Nanobody variants against a Rhodobacterales DUF3617 family protein

The target is a DUF3617 family protein from Rhodobacterales: MRRTMSCLLMCLLASPAFAGPFDGRWELDPASCGAVYSEARVAIADDRIGFVESACRLTNPTAIRGMDSAVLYDMECSGEGMMECSGEGMTWSERILLARDGEAGLLIYSRGFASRRQRCPES

The starting nanobody, numbered sequentially rather than by an antibody scheme: QLQLVESGGGLVQAGGSMRLSCAASRNIIGFNTGWHRQAPGKQRELVAKIFYDQTKYADSVKGRFTISRDNTKNTVYLQMNSLKVEDTAVYYCAAYLFILAEVYWGQGTQVTVSS

This is the structural model for those sequences.
């Protein structure tokens, strides 16, 4: 137990203690926050953003003058893209705008489509 | 929202060709778009999908079917050549964009291959 905890603690010590501005678990419907599976879930930790069945890296953060709550990123992704049960992964790149909407809101925009998520409580 | 409307299905003799069209109500660049089919008594299965420059095909249709996209018409096509009786099914167009977190389906179009 002590050796296992030491390994985990070493990994935790390598990471900052504070979350980035978009870190969290985000859902369209807060009732889904406790579900094992959610199609609308967005999970963000530092430079990683996860969607159902895909995982992405956020790079090249770009601030937007006059919009302190928003950051534009390049996004490199892999996954199946929700065309389910194909069994074959794909890779792609996108531009994505993330913005906070108060304490509990996340706005997501890409290529003419936008949606809003609500923050889930820490588990 | 996104609406998908399929066309081009019908009756064709084995060995023949047919092209299905799926017209989208909006720009579908960057959507993961594809065709699925369901034969009577069977589960719906992926036939082909296209996402940016990447295409994937079910093994049963490789070399015979081609998926393509015309972005100026917001339309995805399935060119089906060397058709076999086992290709008989209802064909559905589907599209997915991660930000919308929903798969959009067309109404389905019947393809019947006679021997």
């Amino acid at each position: 137990m002590r050796r296992t905890m030491s390994c985990l603690l070493m990994c935790l010590l390598a990471s900052p203690a504070f979350a980035g501005p978009f870190d969290g678990r985000w859902e369209l419907d807060p009732a889904s926050c406790g579900a094992v599976y959610s199609e609308a879930r967005v999970a963000i930790a530092d430079d990683r953003i996860g969607f159902v069945e895909s995982a992405c890296r956020l790079t090249n953060p770009t601030a937007i003058r006059g919009m302190d709550s928003a950051v534009l990123y390049d996004m490199e992704c892999s996954g199946e893209g929700m065309m389910e049960c194909s069994g074959e992964g794909m890779t792609w790149s996108e531009r994505i705008l993330l913005a906070r909407d108060g304490e509990a809101g996340l706005l997501i925009y890409s290529r003419g489509f936008a949606s809003r998520r609500q923050r889930c409580p820490e588990s | 929202q996104l609406q998908l409307v399929e066309s081009g299905g019908g009756l064709v003799q084995a060995g023949g060709s047919m092209r299905l069209s799926c017209a989208a109500s909006r720009n579908i660049i960057g959507f993961n778009t594809g065709w699925h089919r369901q034969a009577p008594g069977k589960q719906r299965e992926l036939v082909a999908k296209i996402f940016y420059d990447q295409t994937k095909y079910a093994d049963s249709v490789k070399g015979r079917f081609t998926i393509s996209r015309d972005n100026t018409k917001n339309t995805v096509y399935l060119q089906m050549n060397s058709l076999k009786v086992e290709d008989t099914a209802v064909y559905y167009c589907a599209a997915y964009l991660f930000i919308l977190a929903e798969v959009y389906w067309g109404q389905g179009t019947q393809v019947t291959v006679s021997s």

All structures and effects on binding described here are computed predictions, not laboratory measurements.

Trial 1. Y96L/L97D is predicted to be severely damaging relative to the starting design, which remains the incumbent. In the binder's CDR3, Tyr96 rests against target Met82 and Leu97 against target Phe113, whereas the variant cannot be placed reliably. Putting a charged aspartate against an aromatic ring is a plausible cause, but its effect cannot be separated from the loss of the tyrosine.

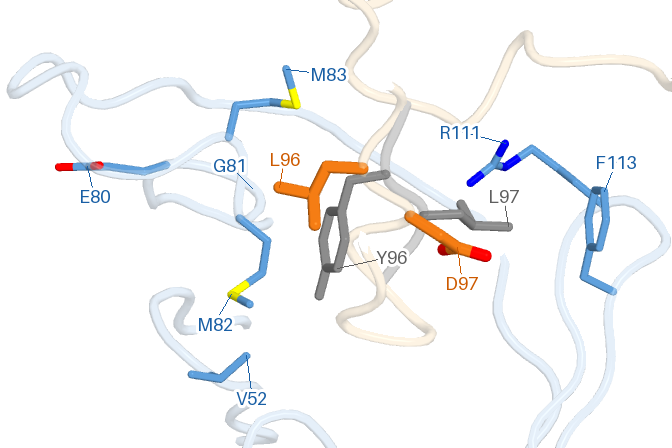
Y96L/L97D laid onto the incumbent's pose, with old side chains in gray, new ones in orange and target residues, including Met82 and Phe113, in blue. Only one of the repeated predictions is pictured each time, with dashes for its possible hydrogen bonds; a bond that most other predictions lack is treated as absent in the text.

Trial 2. F31Y is expected to hurt and is not kept. Binder Phe31, in CDR1, also lies against target Phe113, and with tyrosine there no dependable binding arrangement emerges. The only addition is a hydroxyl, which suggests that this nonpolar contact has no room or no partner for it.

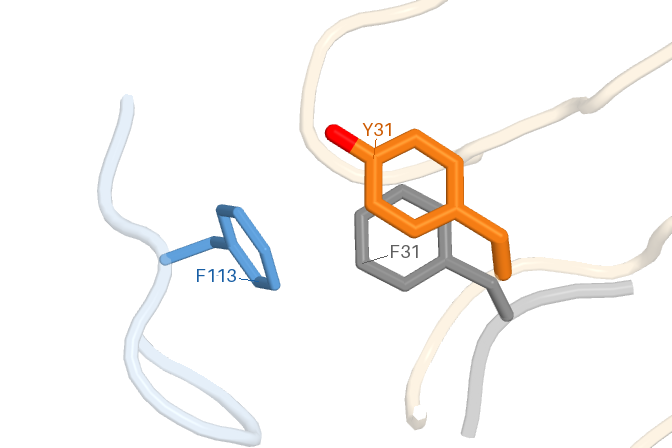
F31Y beside target Phe113.

Trial 3. F51V is predicted to be tolerated, with no advantage over the incumbent, which stays. In CDR2, valine keeps the phenylalanine's contacts with target Met90 and Trp92, so an aromatic ring seems unnecessary. The binder shifts, gaining a salt bridge from its Lys49 to target Glu53 but losing, among other contacts, the hydrogen bond from its Arg26 to the backbone of target Gly112.

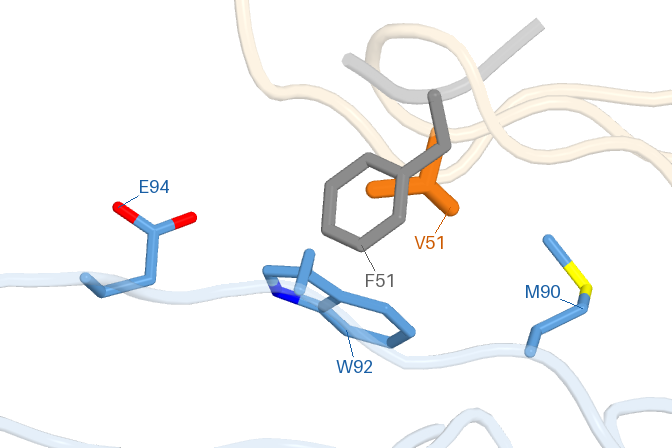
F51V with target Met90, Trp92 and Glu94.

Trial 4. A101Y/V103S is expected to make little difference and is set aside. In CDR3, Tyr101 keeps the alanine's contact with target Ala40 and adds packing and a hydrogen bond with target Glu39, while Ser103 gives up a faint touch on target Met82. The pose moves and binder Phe98 and Ile99 lose target Met75 and Ile108, respectively, perhaps offsetting the gains.

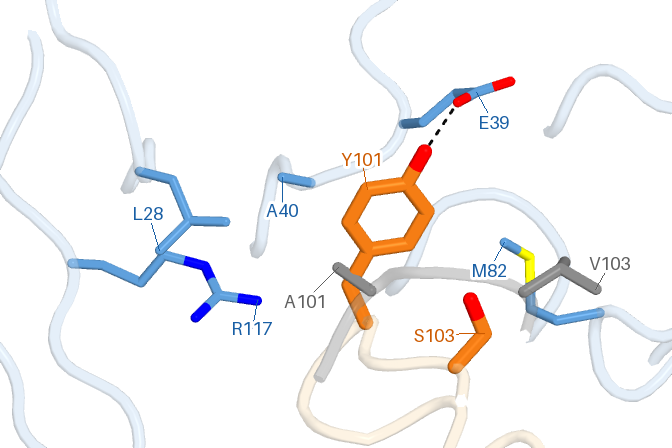
A101Y/V103S with target residues including Glu39, Ala40 and Met82.

Trial 5. F51S is predicted to be highly damaging, so the incumbent stands. The binder loses the ring that meets target Met90 and Trp92, and its position becomes uncertain. Since valine is tolerated here, the likely problem is that serine is too small and polar to cover these two hydrophobic side chains.

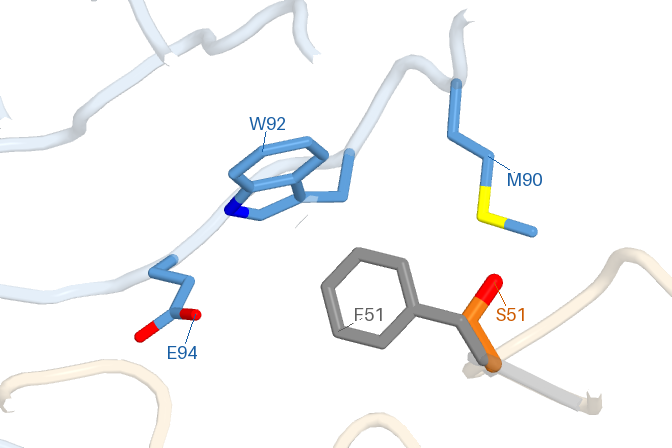
F51S laid onto the incumbent's pose near target Met90, Trp92 and Glu94.

Trial 6. A101E is expected to hurt and is dropped. Binder Ala101 sits against target Ala40, and the variant yields no trustworthy contacts for comparison. The larger tyrosine is accommodated in trial 4, so charge is a likelier cause than bulk: the new carboxylate may be repelled by target Glu39.

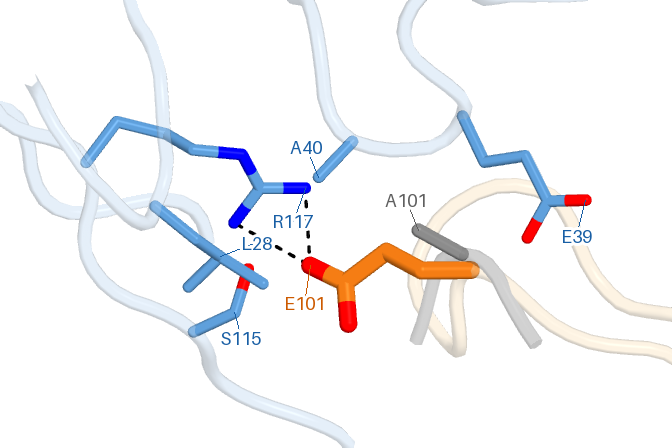
A101E among target Leu28, Glu39, Ala40, Ser115 and Arg117.

Trial 7. For G34L, the predicted effect is neutral, and the incumbent is unchanged. Gly34 in the binder's CDR1 only grazes target Met83, and leucine finds no lasting partner. The binder shifts and its Lys56 reaches target Met82, but the added hydrophobic side chain itself covers no target surface consistently.

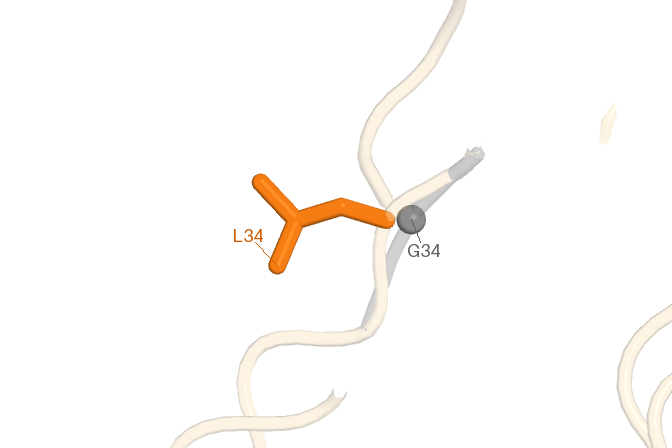
G34L, with the old binder laid onto the new pose and no target residue near enough to draw.

Trial 8. K56S/Y96V is predicted to be tolerated but does not displace the incumbent. Lys56 in CDR2 only brushes target Glu88 and Met90, binder Tyr96 leans on target Met82, and neither replacement holds a contact. Binder Gln54 also loses a hydrogen bond to the backbone of target Thr91. Binder Asn32 and Lys49 take up contact with Met82, which may compensate.

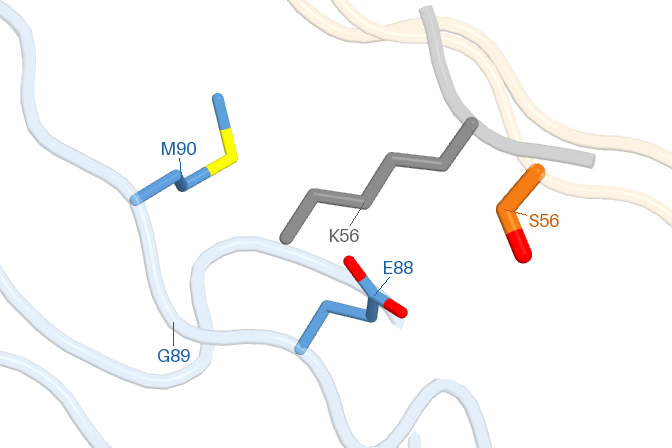
K56S near target Glu88, Gly89 and Met90.

Trial 9. Together, F31W/Y96W are expected to hurt, and neither is retained. The edits enlarge the binder's rings facing target Phe113 and Met82, respectively, and leave no well-defined complex. Tryptophan may be too bulky at one or both sites. Crowding at position 31 would agree with trial 2, but the pair does not isolate it.

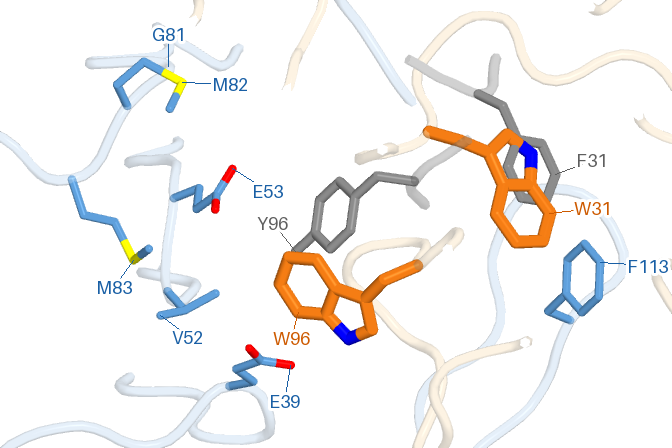
F31W/Y96W with target residues including Glu39, Val52, Met82 and Phe113.

Trial 10. F98H is predicted to be advantageous, and the variant becomes the incumbent. Phe98 in the binder's CDR3 lies against target Phe51, Met75 and Glu94. Histidine keeps the contact with target Phe51, meets target Trp92 and forms hydrogen bonds to target Ser54 and Glu94. This partly polar site probably prefers a ring that can both pack and satisfy a carboxylate. Elsewhere, binder Gln1 gains contact with target Phe113.

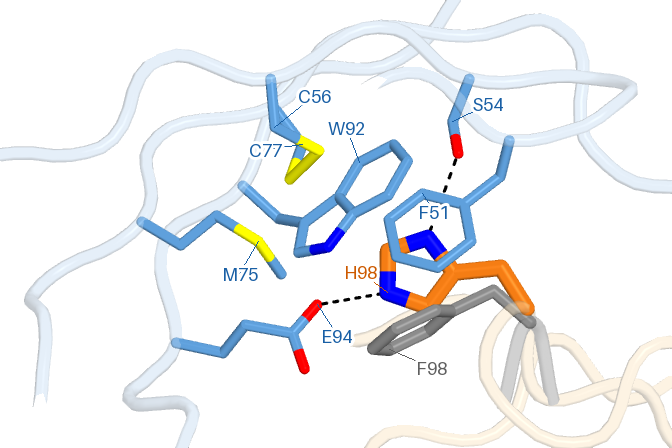
F98H with target residues including Phe51, Ser54, Met75, Trp92 and Glu94.

Trial 11. Against the new incumbent, N32L/F51I is expected to hurt badly and is discarded. In CDR1, Leu32 settles on target Gly81 and Met82, which asparagine only skims, while binder Ile51 still meets target Met90 and Trp92. Binder His36 gains a contact, but binder Gln1, Gln54 and Tyr96 lose theirs with target Phe113, Met90 and Met82, respectively. These changes do not clearly explain so large a setback or show which edit causes it.

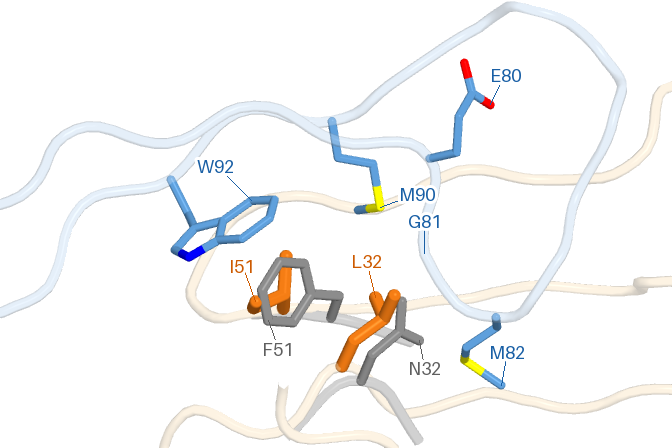
N32L/F51I with target Glu80, Gly81, Met82, Met90 and Trp92.

Trial 12. R26L is predicted to be strongly damaging and is not carried forward. Arg26 in CDR1 lies along target Phe113 and donates a hydrogen bond to the backbone of target Gly112, whereas leucine keeps only the packing. The pose shifts, and the losses include the incumbent's salt bridge between binder Lys56 and target Glu84. Arginine may help orient the binder, although its hydrogen bond disappears without a net penalty in trials 3 and 4 and is unlikely to be the whole explanation.

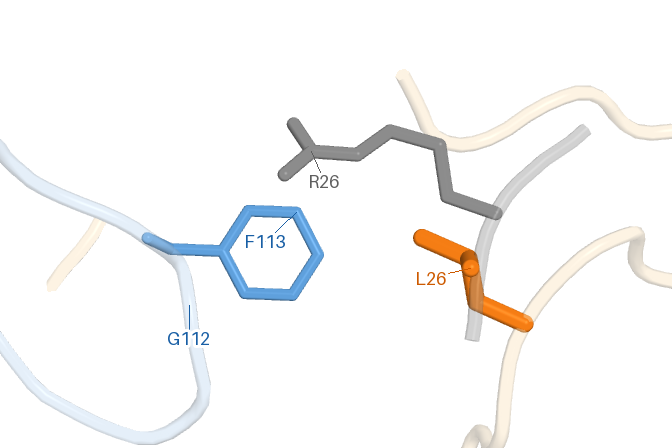
R26L beside target Gly112 and Phe113.

Trial 13. N32D/K56Y is expected neither to help nor to hurt, leaving the incumbent in place. Binder Asp32 makes firmer contact with target Met82, while binder Tyr56 forfeits the salt bridge to target Glu84 and finds no substitute. Binder His98 also loses target Ser54 and Trp92. The salt bridge therefore appears dispensable, at least in this combination.

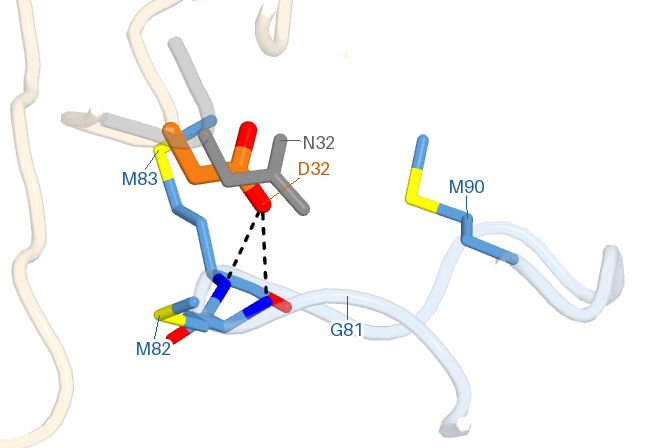
N32D near target Gly81, Met82, Met83 and Met90.

Trial 14. T33V/V103T is expected to help, and both edits join F98H in the incumbent. Position 33 in CDR1 has no stable target contact before or after, and position 103 in CDR3 loses a glancing one with target Met82. Binder Asn32 and Lys49 replace Tyr96 against Met82, binder Phe51 reaches target Gly81, and binder His98 loses target Ser54 and Trp92. An indirect effect on loop shape is possible, but the contacts neither explain the gain nor assign it to one edit.

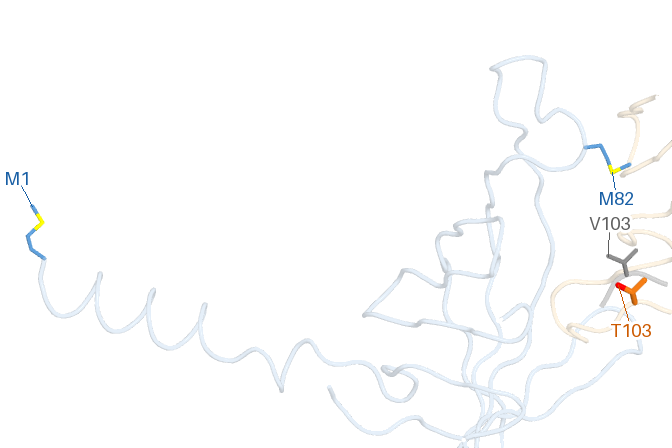
V103T with target Met1 and Met82.

Trial 15. A101G is predicted to be advantageous and is added to the incumbent. Alanine's contact with target Ala40 gives way to light touches on target Leu28, Glu39, Ala40 and Arg117. The gains lie elsewhere in CDR3: Tyr96 meets target Val52 and hydrogen-bonds to the backbone of target Glu39, and the backbone of His98 bonds to target Arg117. Some packing is lost, but glycine's flexibility may let the loop seat itself better.

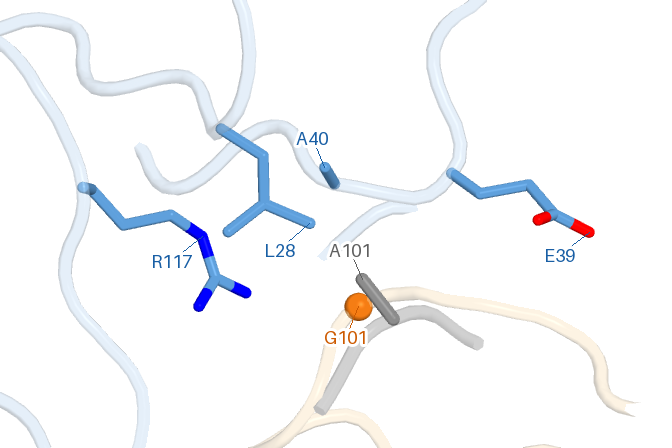
A101G among target Leu28, Glu39, Ala40 and Arg117.

Trial 16. F51L/H98F is expected to hurt, so the incumbent holds. Binder Leu51 retains target Met90 and Trp92 but not Met82. Binder Phe98 contacts target Phe51, Met75, Glu94 and Ile96, but its ring cannot hydrogen-bond to Glu94, which bonds to binder Tyr52 instead. Losing the histidine is a plausible cause given trial 10, though the leucine may contribute.

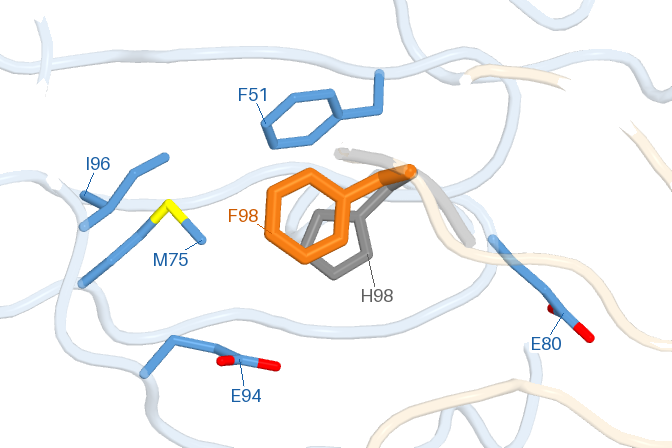
H98F with target Phe51, Met75, Glu80, Glu94 and Ile96.

Trial 17. L100H is predicted to be very damaging and is rejected. Both side chains at this CDR3 position touch target Phe113, and the only evident loss is a hydrogen bond from binder Gln1 to the backbone of target Ala114. That hardly accounts for the size of the effect. Polar histidine may be more costly to bury here than leucine.

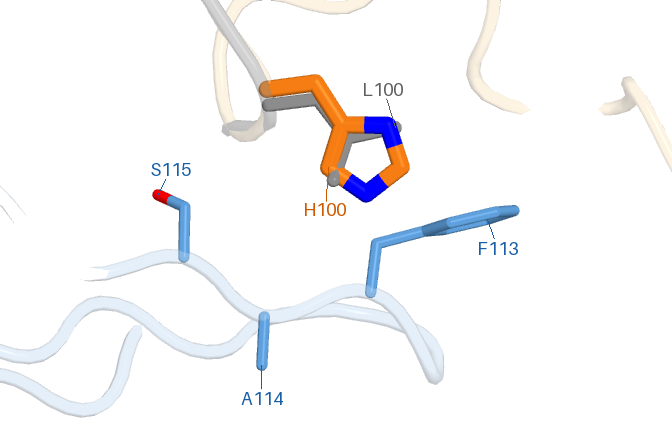
L100H beside target Phe113, Ala114 and Ser115.

The best design overall is the incumbent from trial 15, which carries T33V/F98H/A101G/V103T. It has a confidently modelled interface and is predicted to be far better than the start.

Its sequence is: QLQLVESGGGLVQAGGSMRLSCAASRNIIGFNVGWHRQAPGKQRELVAKIFYDQTKYADSVKGRFTISRDNTKNTVYLQMNSLKVEDTAVYYCAAYLHILGETYWGQGTQVTVSS

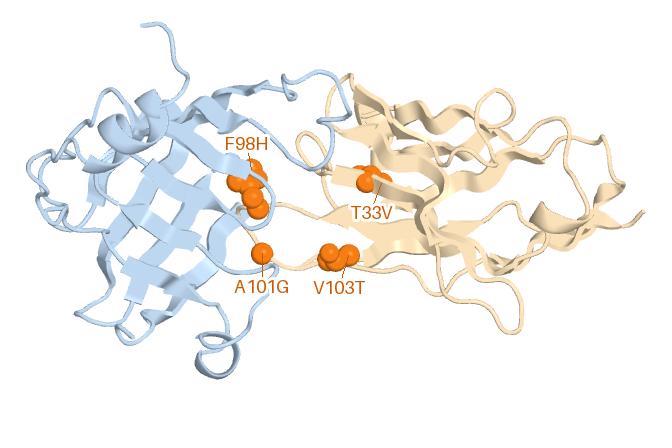
The whole final complex, with the target in pale blue, the binder in pale orange and side chains that differ from the start as orange spheres.

The predictions favor a binder that surrounds target Phe113 with its own Arg26, Phe31, Leu97, Ile99 and Leu100. Single edits support keeping arginine at 26, phenylalanine at 31 and leucine at 100, while the evidence for Leu97 comes from a paired edit. Binder Ile99 is never varied, but it also contacts target Ile96, Ile108 and Ser110, and its backbone hydrogen-bonds to target Ser115 and Arg117.

A second hydrophobic patch, target Met82, Met90 and Trp92, is covered by CDR2, including Phe51 and Tyr52. Phenylalanine is the best-supported choice at binder position 51 and valine is tolerated, while isoleucine and leucine appear only in unfavorable pairs. In CDR3, the predictions favor histidine at 98, which packs against target Phe51 while bonding to target Glu94, and glycine at 101. Binder Val33 and Thr103 are supported only as a pair, with Thr103 hydrogen-bonding to target Glu39 in the final model. Binder positions 34 and 56 appear more permissive.

On these predictions, the changes to avoid are added polarity or charge at binder positions 31, 97 and 100, leucine in place of Arg26, a small polar residue at 51, and an acidic residue at 101 near target Glu39.